# Antibody Fv variants against a bacterial YjzC family protein

Target, a bacterial YjzC family protein: MGKAKAPTYKPGQKAPVSGQYAVVDSKGGKTGTEVTVTKGETLPPTPKSGQGFVLVDKTKHKSDE

Starting Fv (heavy chain H: and light chain L:, each numbered sequentially): VH: QVQLVQSGAEVKKPGASVKVSCKASGYTSNNLVINWVRQATGQGLEWMGWIVLIVDMMGYAQKFQGRVTMTRNTSISTAYMELSSLRSEDTAVYYCARLVFSGTSGYLDYWGQGTTVTVSS VL: QSVLTQPPSVSAAPGQKVTISCSGSSSLIGSNDVSWYQQLPGTAPKLLIYDNNKRPSGIPDRFSGSKSGTSATLGITGLQTGDEADYYCGTLPDYYTGSIVFGGGTKLTVL

Predicted structure:
């Protein structure tokens, strides 16, 4: 089987990790909006029903060595 | 503690626009969600929409879609609600309030003092 | 019901108890916790009760809340003339869009 999917968080859930969360549509596609959320804070409402949040991997800001 | 302080009263003619500000202070959350609620004289509370203070993300009540625009200026911790094409029935007190999610719902725990908007010819 | 229904008014004498009801559909109240707001004359609403029955700091315990089925109730004991206000129930039935629904409000008169 394939590897486990990254969890999708819902509005009102507490963020388990501080970081950037991407807003995703019901099919998991990123919408281009990211929110900064501190661990333990609740995730905000979404502009459209069925959207959610996925923690963004901070390694995308990799520095050049 | 959180405080929400709104701009002063406005008098407008039909067809004009009004922009109300809501300055937040005393918060520590990165995802402060400001809701806008209005109340005509002698009437109940009417939800208009929400905006996240630190990111350009908002949602509007269907009734106001196309006439309402919510914006923010994060550097001064201020949210704005602009209502266009004003009519006499838009005469109301406009409140901003902070959304909190808890349990299986949400609620508005801190409210601004209100901004009276009067639309008259 | 697509709305939250409250009685338009209630009244009682100082020192007595009143209850204010809030009824709605399964999708408005049955599935969602209810909040209550007090609006004193000429002032902004203030949160009285959240999560059906919890009080924010500073709200005295003579204010109470409960929910059963599709009905929520605000209780006020030891009525004071300063309790004359409008009272609103509210729910957030759609977490995704953040839509808030308020009851029509109940005017409390302390006779």
């Amino acid at each position: 089987m394939g590897k486990a999917k990254a969890p999708t968080y819902k509005p009102g859930q507490k963020a388990p990790v501080s970081g950037q969360y991407a807003v995703v549509d019901s099919k998991g596609g990123k919408t281009g909006t990211e929110v900064t959320v501190t661990k333990g804070e609740t995730l905000p409402p979404t502009p459209k029903s069925g959207q959610g949040f996925v923690l963004v991997d901070k390694t995308k800001h990799k520095s050049d060595e | 503690q959180v405080q929400l302080v709104q701009s002063g009263a406005e008098v407008k003619k039909p067809g004009a626009s009004v922009k109300v500000s809501c300055k937040a202070s005393g918060y520590t959350s990165n995802n402060l969600v400001i809701n806008w609620v209005r109340q005509a004289t002698g009437q109940g509370l009417e939800w208009m929409g929400w905006i996240v203070l630190i990111v350009d993300m908002m949602g509007y009540a269907q009734k106001f879609q196309g006439r309402v625009t919510m914006t923010r200026n994060t550097s001064i911790s201020t949210a704005y609600m602009e209502l266009s094409s004003l009519r006499s029935e838009d005469t109301a007190v406009y409140y901003c309030a902070r959304l909190v999610f808890s349990g299986t719902s949400g609620y508005l725990d801190y409210w601004g003092q209100g901004t009276t908007v009067t639309v008259s010819s | 019901q697509s709305v939250l229904t409250q009685p338009p008014s209630v009244s009682a004498a100082p020192g007595q108890k009143v209850t204010i009801s809030c009824s709605g559909s399964s999708s408005l109240i049955g599935s969602n916790d209810v909040s209550w707001y007090q609006q004193l004359p000429g002032t902004a609403p203030k949160l009285l009760i959240y999560d059906n029955n919890k009080r924010p700091s500073g709200i005295p315990d003579r204010f109470s809340g409960s929910k059963s089925g599709t009905s929520a109730t605000l209780g006020i004991t030891g009525l004071q003339t300063g309790d004359e206000a409008d009272y609103y129930c509210g729910t957030l039935p759609d977490y995704y869009t953040g839509s808030i629904v308020f009851g029509g409000g109940t005017k409390l008169t302390v006779l």

All structures and binding effects described here come from computational prediction, not from laboratory measurement.

## The aromatic contacts and their neighbours

The first variant is H:W50P/L:Y96S. In the starting design, our initial baseline, H:W50 lies against target P45, T46 and P47. L:Y96 touches target K10, P11 and S49 to Q51, and its backbone hydrogen-bonds to T46. What the pair does, basically, is sharply reduce predicted binding. No reliable pose emerges, so the contacts cannot tell us why, though removing two large rings plausibly costs much packing.

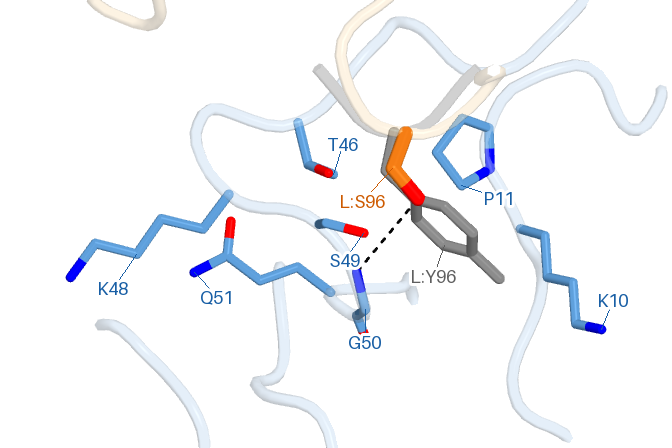
L:Y96S with target K10, P11, T46 and K48 to Q51; the old side chain is gray, the new one orange and the target blue. Throughout, dashed lines are the polar contacts of just the one model drawn; only those that persist from model to model count as bonds in the text.

H:S102G removes a CDR-H3 side chain that has no stable target contact. The predicted verdict is inconsequential, and the baseline stays. The glycine grazes target G12 and H:F101 gains P11, but other packing lapses, including that on P44 and P45 by H:V33 and H:L99. These shifts may cancel.

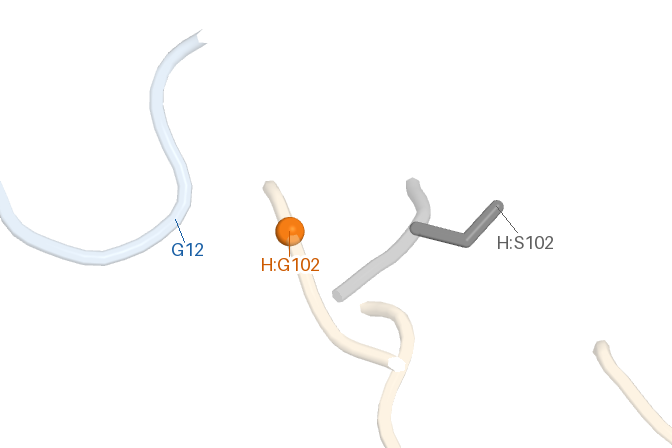
H:S102G with target G12.

H:W50A/H:F101V shrinks both the tryptophan over target P45 to P47 and the CDR-H3 phenylalanine that meets G12, T42, P44 and P45. Here the edits lower predicted binding greatly. The complex cannot be placed with confidence. Aromatic faces stack well on prolines, so small replacements probably leave that patch poorly covered.

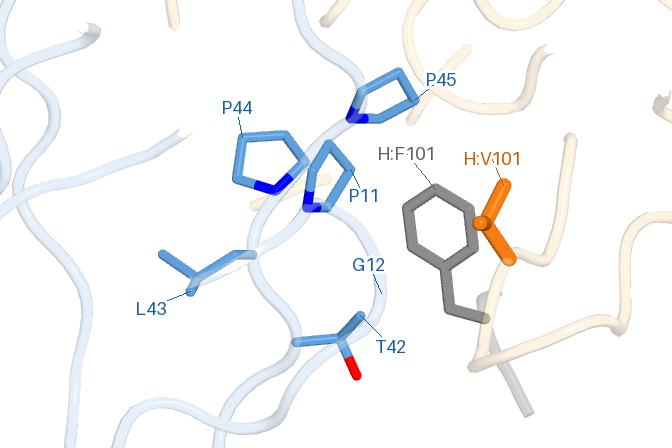
H:F101V with target P11, G12 and T42 to P45.

A single edit is made in CDR-H2: H:M58P, where methionine only brushes target P47. The outcome for predicted binding is an improvement, and this becomes the baseline. Proline is just as peripheral, but H:F101 gains target P11, L:T97 reaches K48, and L:Y95 trades G12 for K10. The benefit may be indirect, through a stiffer backbone.

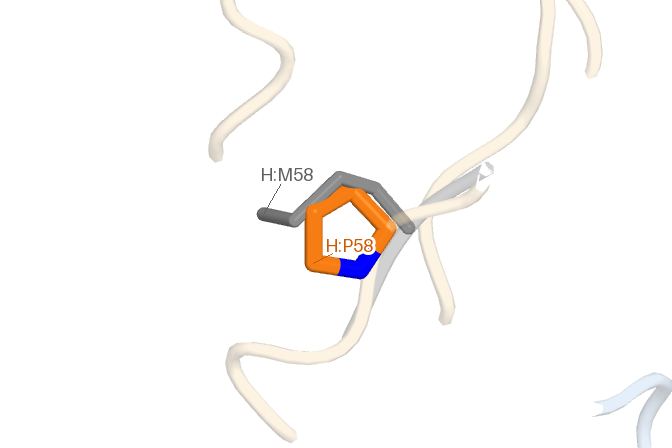
H:M58P, with no target residue close enough to draw.

H:W50E/L:Y96H replaces the tryptophan on target P45 to P47 and the tyrosine now resting on P11 and S49 to Q51. What these edits do is cut predicted binding severely. L:H96 keeps most of the tyrosine's contacts, whereas H:E50 holds only P45, and H:N30 loses hydrogen bonds to target T38 and E41. A carboxylate on a proline-rich surface is the likelier culprit, although it is not tested alone.

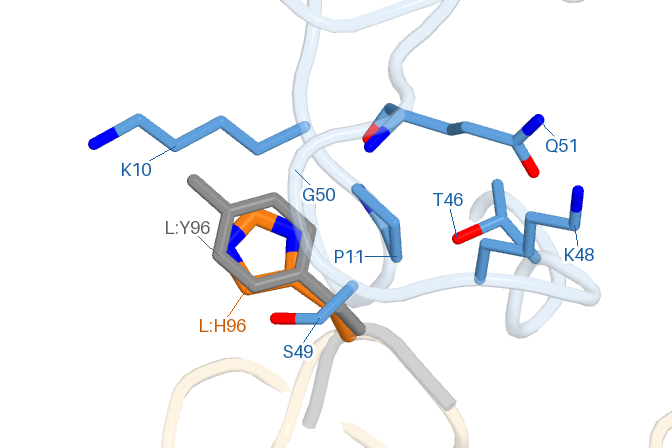
L:Y96H with target K10, P11, T46 and K48 to Q51.

## CDR-H2 and the CDR-L3 tyrosines

H:M57Q/L:Y95E alters a methionine lying across target T33, P44 and P47 and a tyrosine against K10 and P11. The computed verdict is detrimental. H:Q57 hydrogen-bonds to T33 but leaves P44, while L:E95 forms a salt bridge with K10 but leaves P11. Polar pairings compete with water and probably fail to repay the lost proline packing.

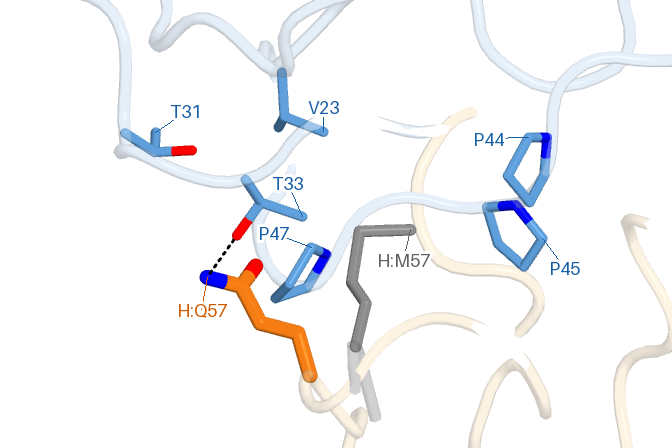
H:M57Q with target V23, T31, T33, P44, P45 and P47.

H:V55K/H:P58Y changes the valine against target V35 and the recently adopted proline near P47. Here the pair lowers modelled binding. The lysine keeps V35 and hydrogen-bonds to the E34 backbone, and the tyrosine hardly reaches P47. The contacts do not explain the decline; losing the proline's rigidity or enlarging H:V55 could each contribute.

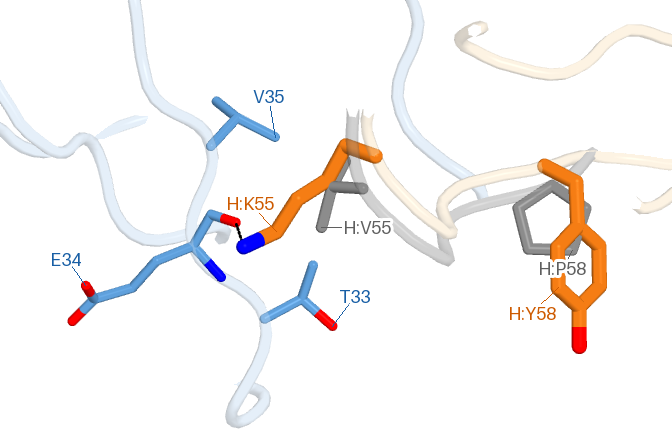
H:V55K/H:P58Y with target T33, E34 and V35.

The next edit is H:V52H, at a valine resting on target P44. The outcome for predicted binding is essentially no change, so the baseline stands. Histidine keeps P44 and H:N31 joins it there, perhaps offsetting the loss of H:V33's contact with P44 and of H:N30's hydrogen bonds to T38 and E41.

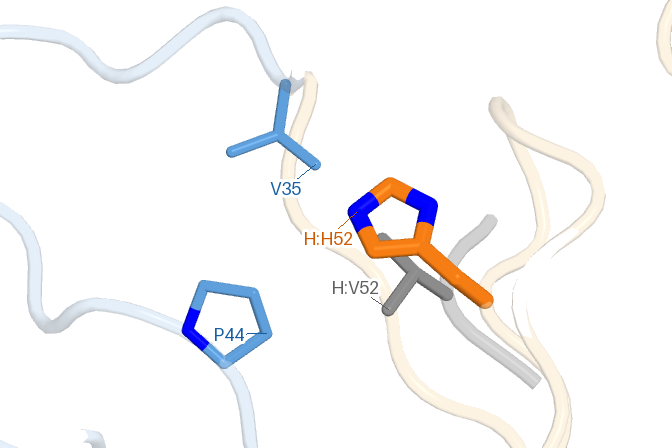
H:V52H with target V35 and P44.

H:V55N/L:Y96V swaps the valine on target V35 and the tyrosine on P11 and S49 to Q51. Basically, the pair weakens predicted binding by a wide margin. H:N55 keeps V35 and hydrogen-bonds to the T36 backbone. L:V96 retains P11 and the backbone bonds to T46 but gives up S49 to Q51. Either that loss or a polar amide beside V35 could be responsible.

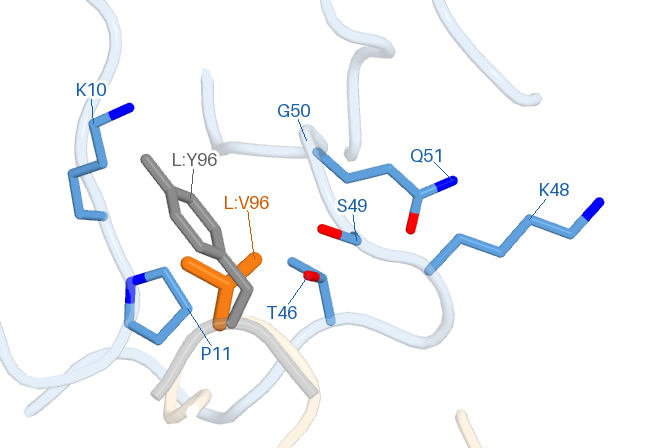
L:Y96V with target K10, P11, T46 and K48 to Q51.

L:Y96N edits the same tyrosine alone, taking its ring away from target P11 and S49 to Q51. The predicted verdict is neutral, and the edit is not kept. Asparagine preserves the P11 contact and the backbone bonds to T46, and adds a hydrogen bond to the Q51 backbone. The ring thus appears replaceable, at least when a polar contact stands in for it.

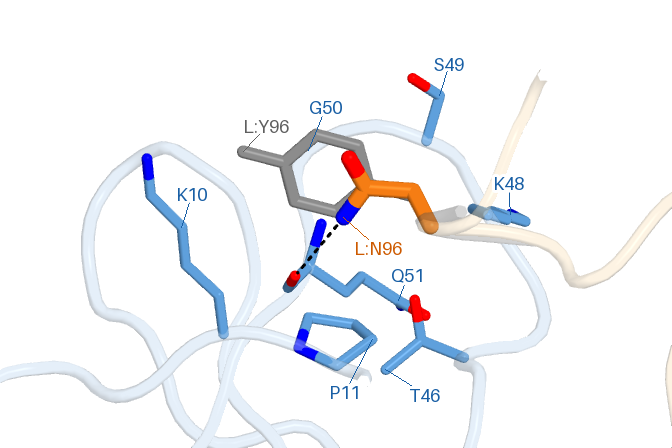
L:Y96N with target K10, P11, T46 and K48 to Q51.

## CDR-H3 and the target's proline pair

H:L99F/H:F101R changes the leucine on target P45 and the phenylalanine spanning P11, G12, P44 and P45. Here the edits lower predicted binding steeply. H:F99 still meets P45, but H:R101 keeps only G12. Arginine seems a poor substitute for a ring nestled among prolines, though the bulkier H:F99 may share the blame.

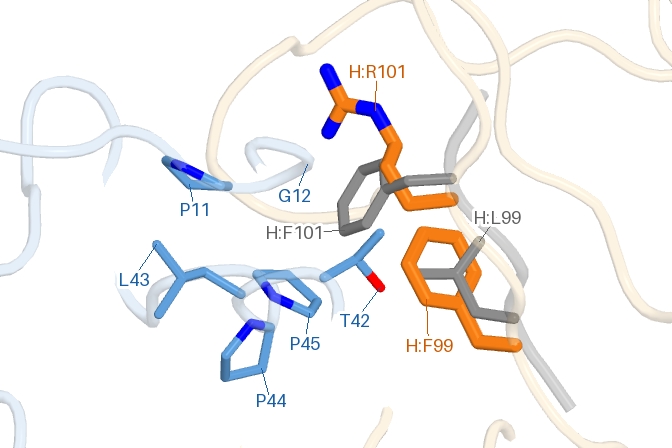
H:L99F/H:F101R with target P11, G12 and T42 to P45.

Two earlier edits are combined as H:V52H/H:S102G, at the valine on target P44 and the serine with no lasting contact. The outcome is an improvement in predicted binding, and both enter the baseline. H:H52 stays on P44, H:G102 skims G12 and T42, and H:N31 gains a hydrogen bond to the T36 backbone while H:N30 loses its bonds to T38 and E41. Neither edit helped alone, although H:S102G was tried before H:M58P. Together they may let the loops settle more favorably.

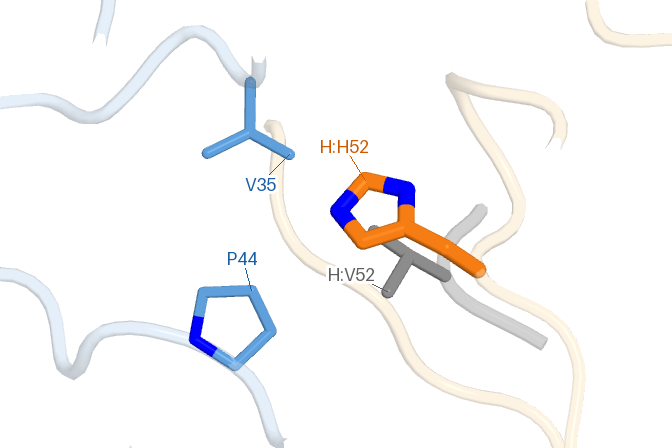
H:V52H with target V35 and P44.

## CDR-H1 and CDR-L1

H:S29Q/L:L28N replaces a serine hydrogen-bonded to target E41 and a leucine with no regular target partner. What the pair does is boost predicted binding, and it is carried forward. H:Q29 only grazes E41, and L:N28 stays off the target. H:F101 gains a backbone hydrogen bond to T42, while L:Y96 picks up K10 but loses S49, G50 and part of its bonding to T46. These mixed shifts give no clear reason for the gain.

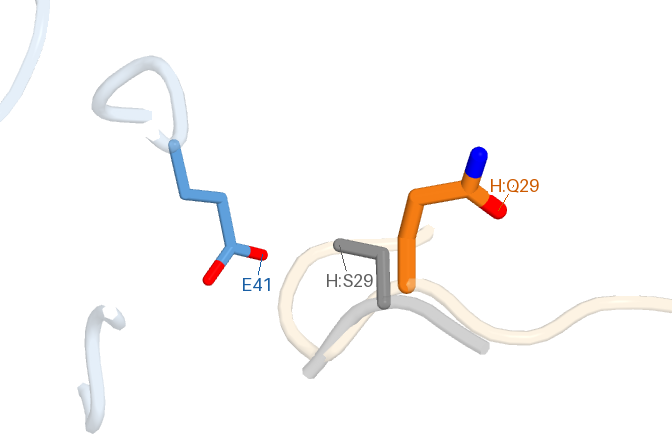
H:S29Q with target E41.

L:D33A removes a CDR-L1 charge that has no consistent contact with the target. The computed verdict is inconsequential, and the baseline is unchanged. Alanine makes no steady contact either, suggesting that this side chain contributes little to the interface.

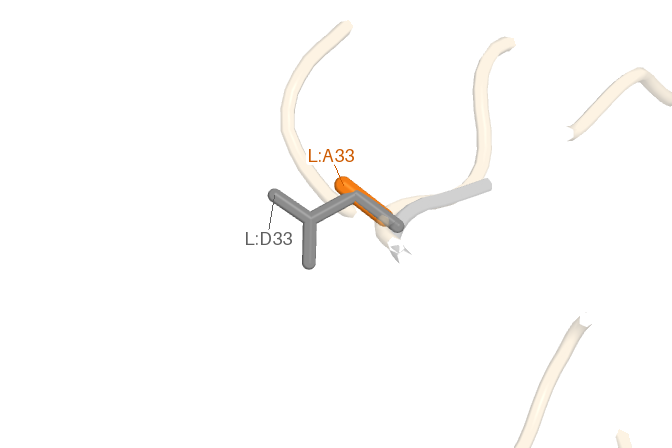
L:D33A, with no target residue close enough to draw.

## CDR-H2 along the target strand T33 to V35

H:M57F/H:G102A enlarges the methionine on target T33, P44 and P47 and the glycine beside G12 and T42. Here predicted binding falls heavily. H:F57 adds V23 and T46 but loses P44, and H:A102 presses on T42. The rigid ring may fit less well than flexible methionine, or the added methyl may disturb CDR-H3. Touching more residues does not guarantee a better design.

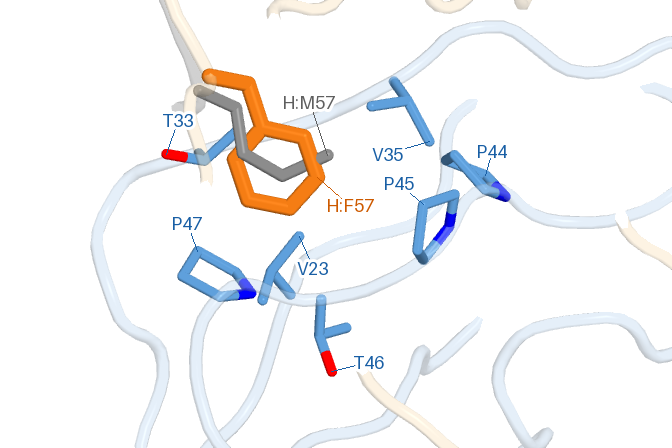
H:M57F with target V23, T33, V35 and P44 to P47.

A conservative edit is made: H:V55L, where valine now sits lightly against target T33, E34 and V35. The outcome for predicted binding is a large decline. Leucine engages V35 and P44, but H:M57 loses T33, H:L99 loses P45, and H:N31 loses a hydrogen bond to E41. The longer side chain probably acts as a wedge, displacing contacts elsewhere.

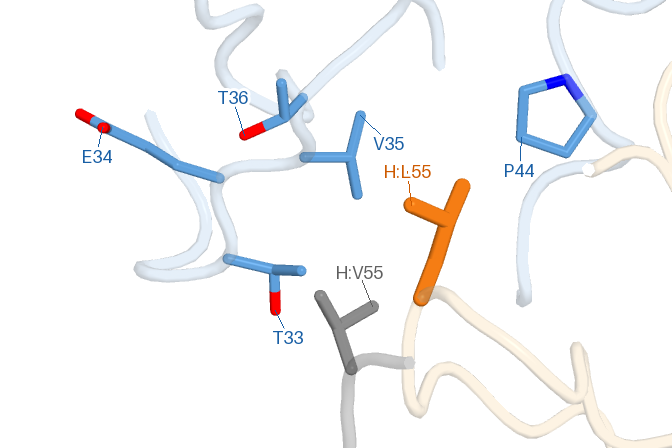
H:V55L with target T33 to T36 and P44.

## The whole interface

The best design carries H:S29Q/H:V52H/H:M58P/H:S102G/L:L28N. It is predicted to bind far better than the start, with a confidently modelled interface.

Its sequence: VH: QVQLVQSGAEVKKPGASVKVSCKASGYTQNNLVINWVRQATGQGLEWMGWIHLIVDMPGYAQKFQGRVTMTRNTSISTAYMELSSLRSEDTAVYYCARLVFGGTSGYLDYWGQGTTVTVSS VL: QSVLTQPPSVSAAPGQKVTISCSGSSSNIGSNDVSWYQQLPGTAPKLLIYDNNKRPSGIPDRFSGSKSGTSATLGITGLQTGDEADYYCGTLPDYYTGSIVFGGGTKLTVL

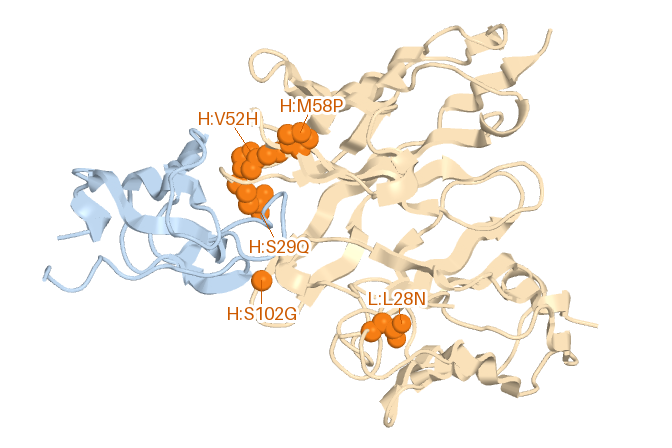
The final complex, with the target pale blue, the binder pale orange and side chains that differ from the start as orange spheres.

The predictions favor a binder that covers the target's prolines with aromatic and nonpolar side chains: H:W50 on P45 to P47, H:F101 between P11 and the P44–P45 pair, and flexible H:M57 across T33, P44 and P47. H:V33, H:L99 and H:H52 complete the patch. Evidence for the preferences at H:W50, H:M57 and H:F101 comes only from paired edits.

Around this core, the models favor hydrogen bonds from the asparagines H:N30 and H:N31 to target E41, and from the backbones of H:F101, H:G103 and L:Y96 to T42, G12 and T46 respectively. Tyrosine or asparagine serves at L:96. Proline is favored at H:58, as are H:H52 with H:G102 and H:Q29 with L:N28, although most of these have little direct contact.

The predictions argue against small or charged residues at H:50 and H:101, against trading proline packing for polar contacts, and against anything larger than valine at H:55.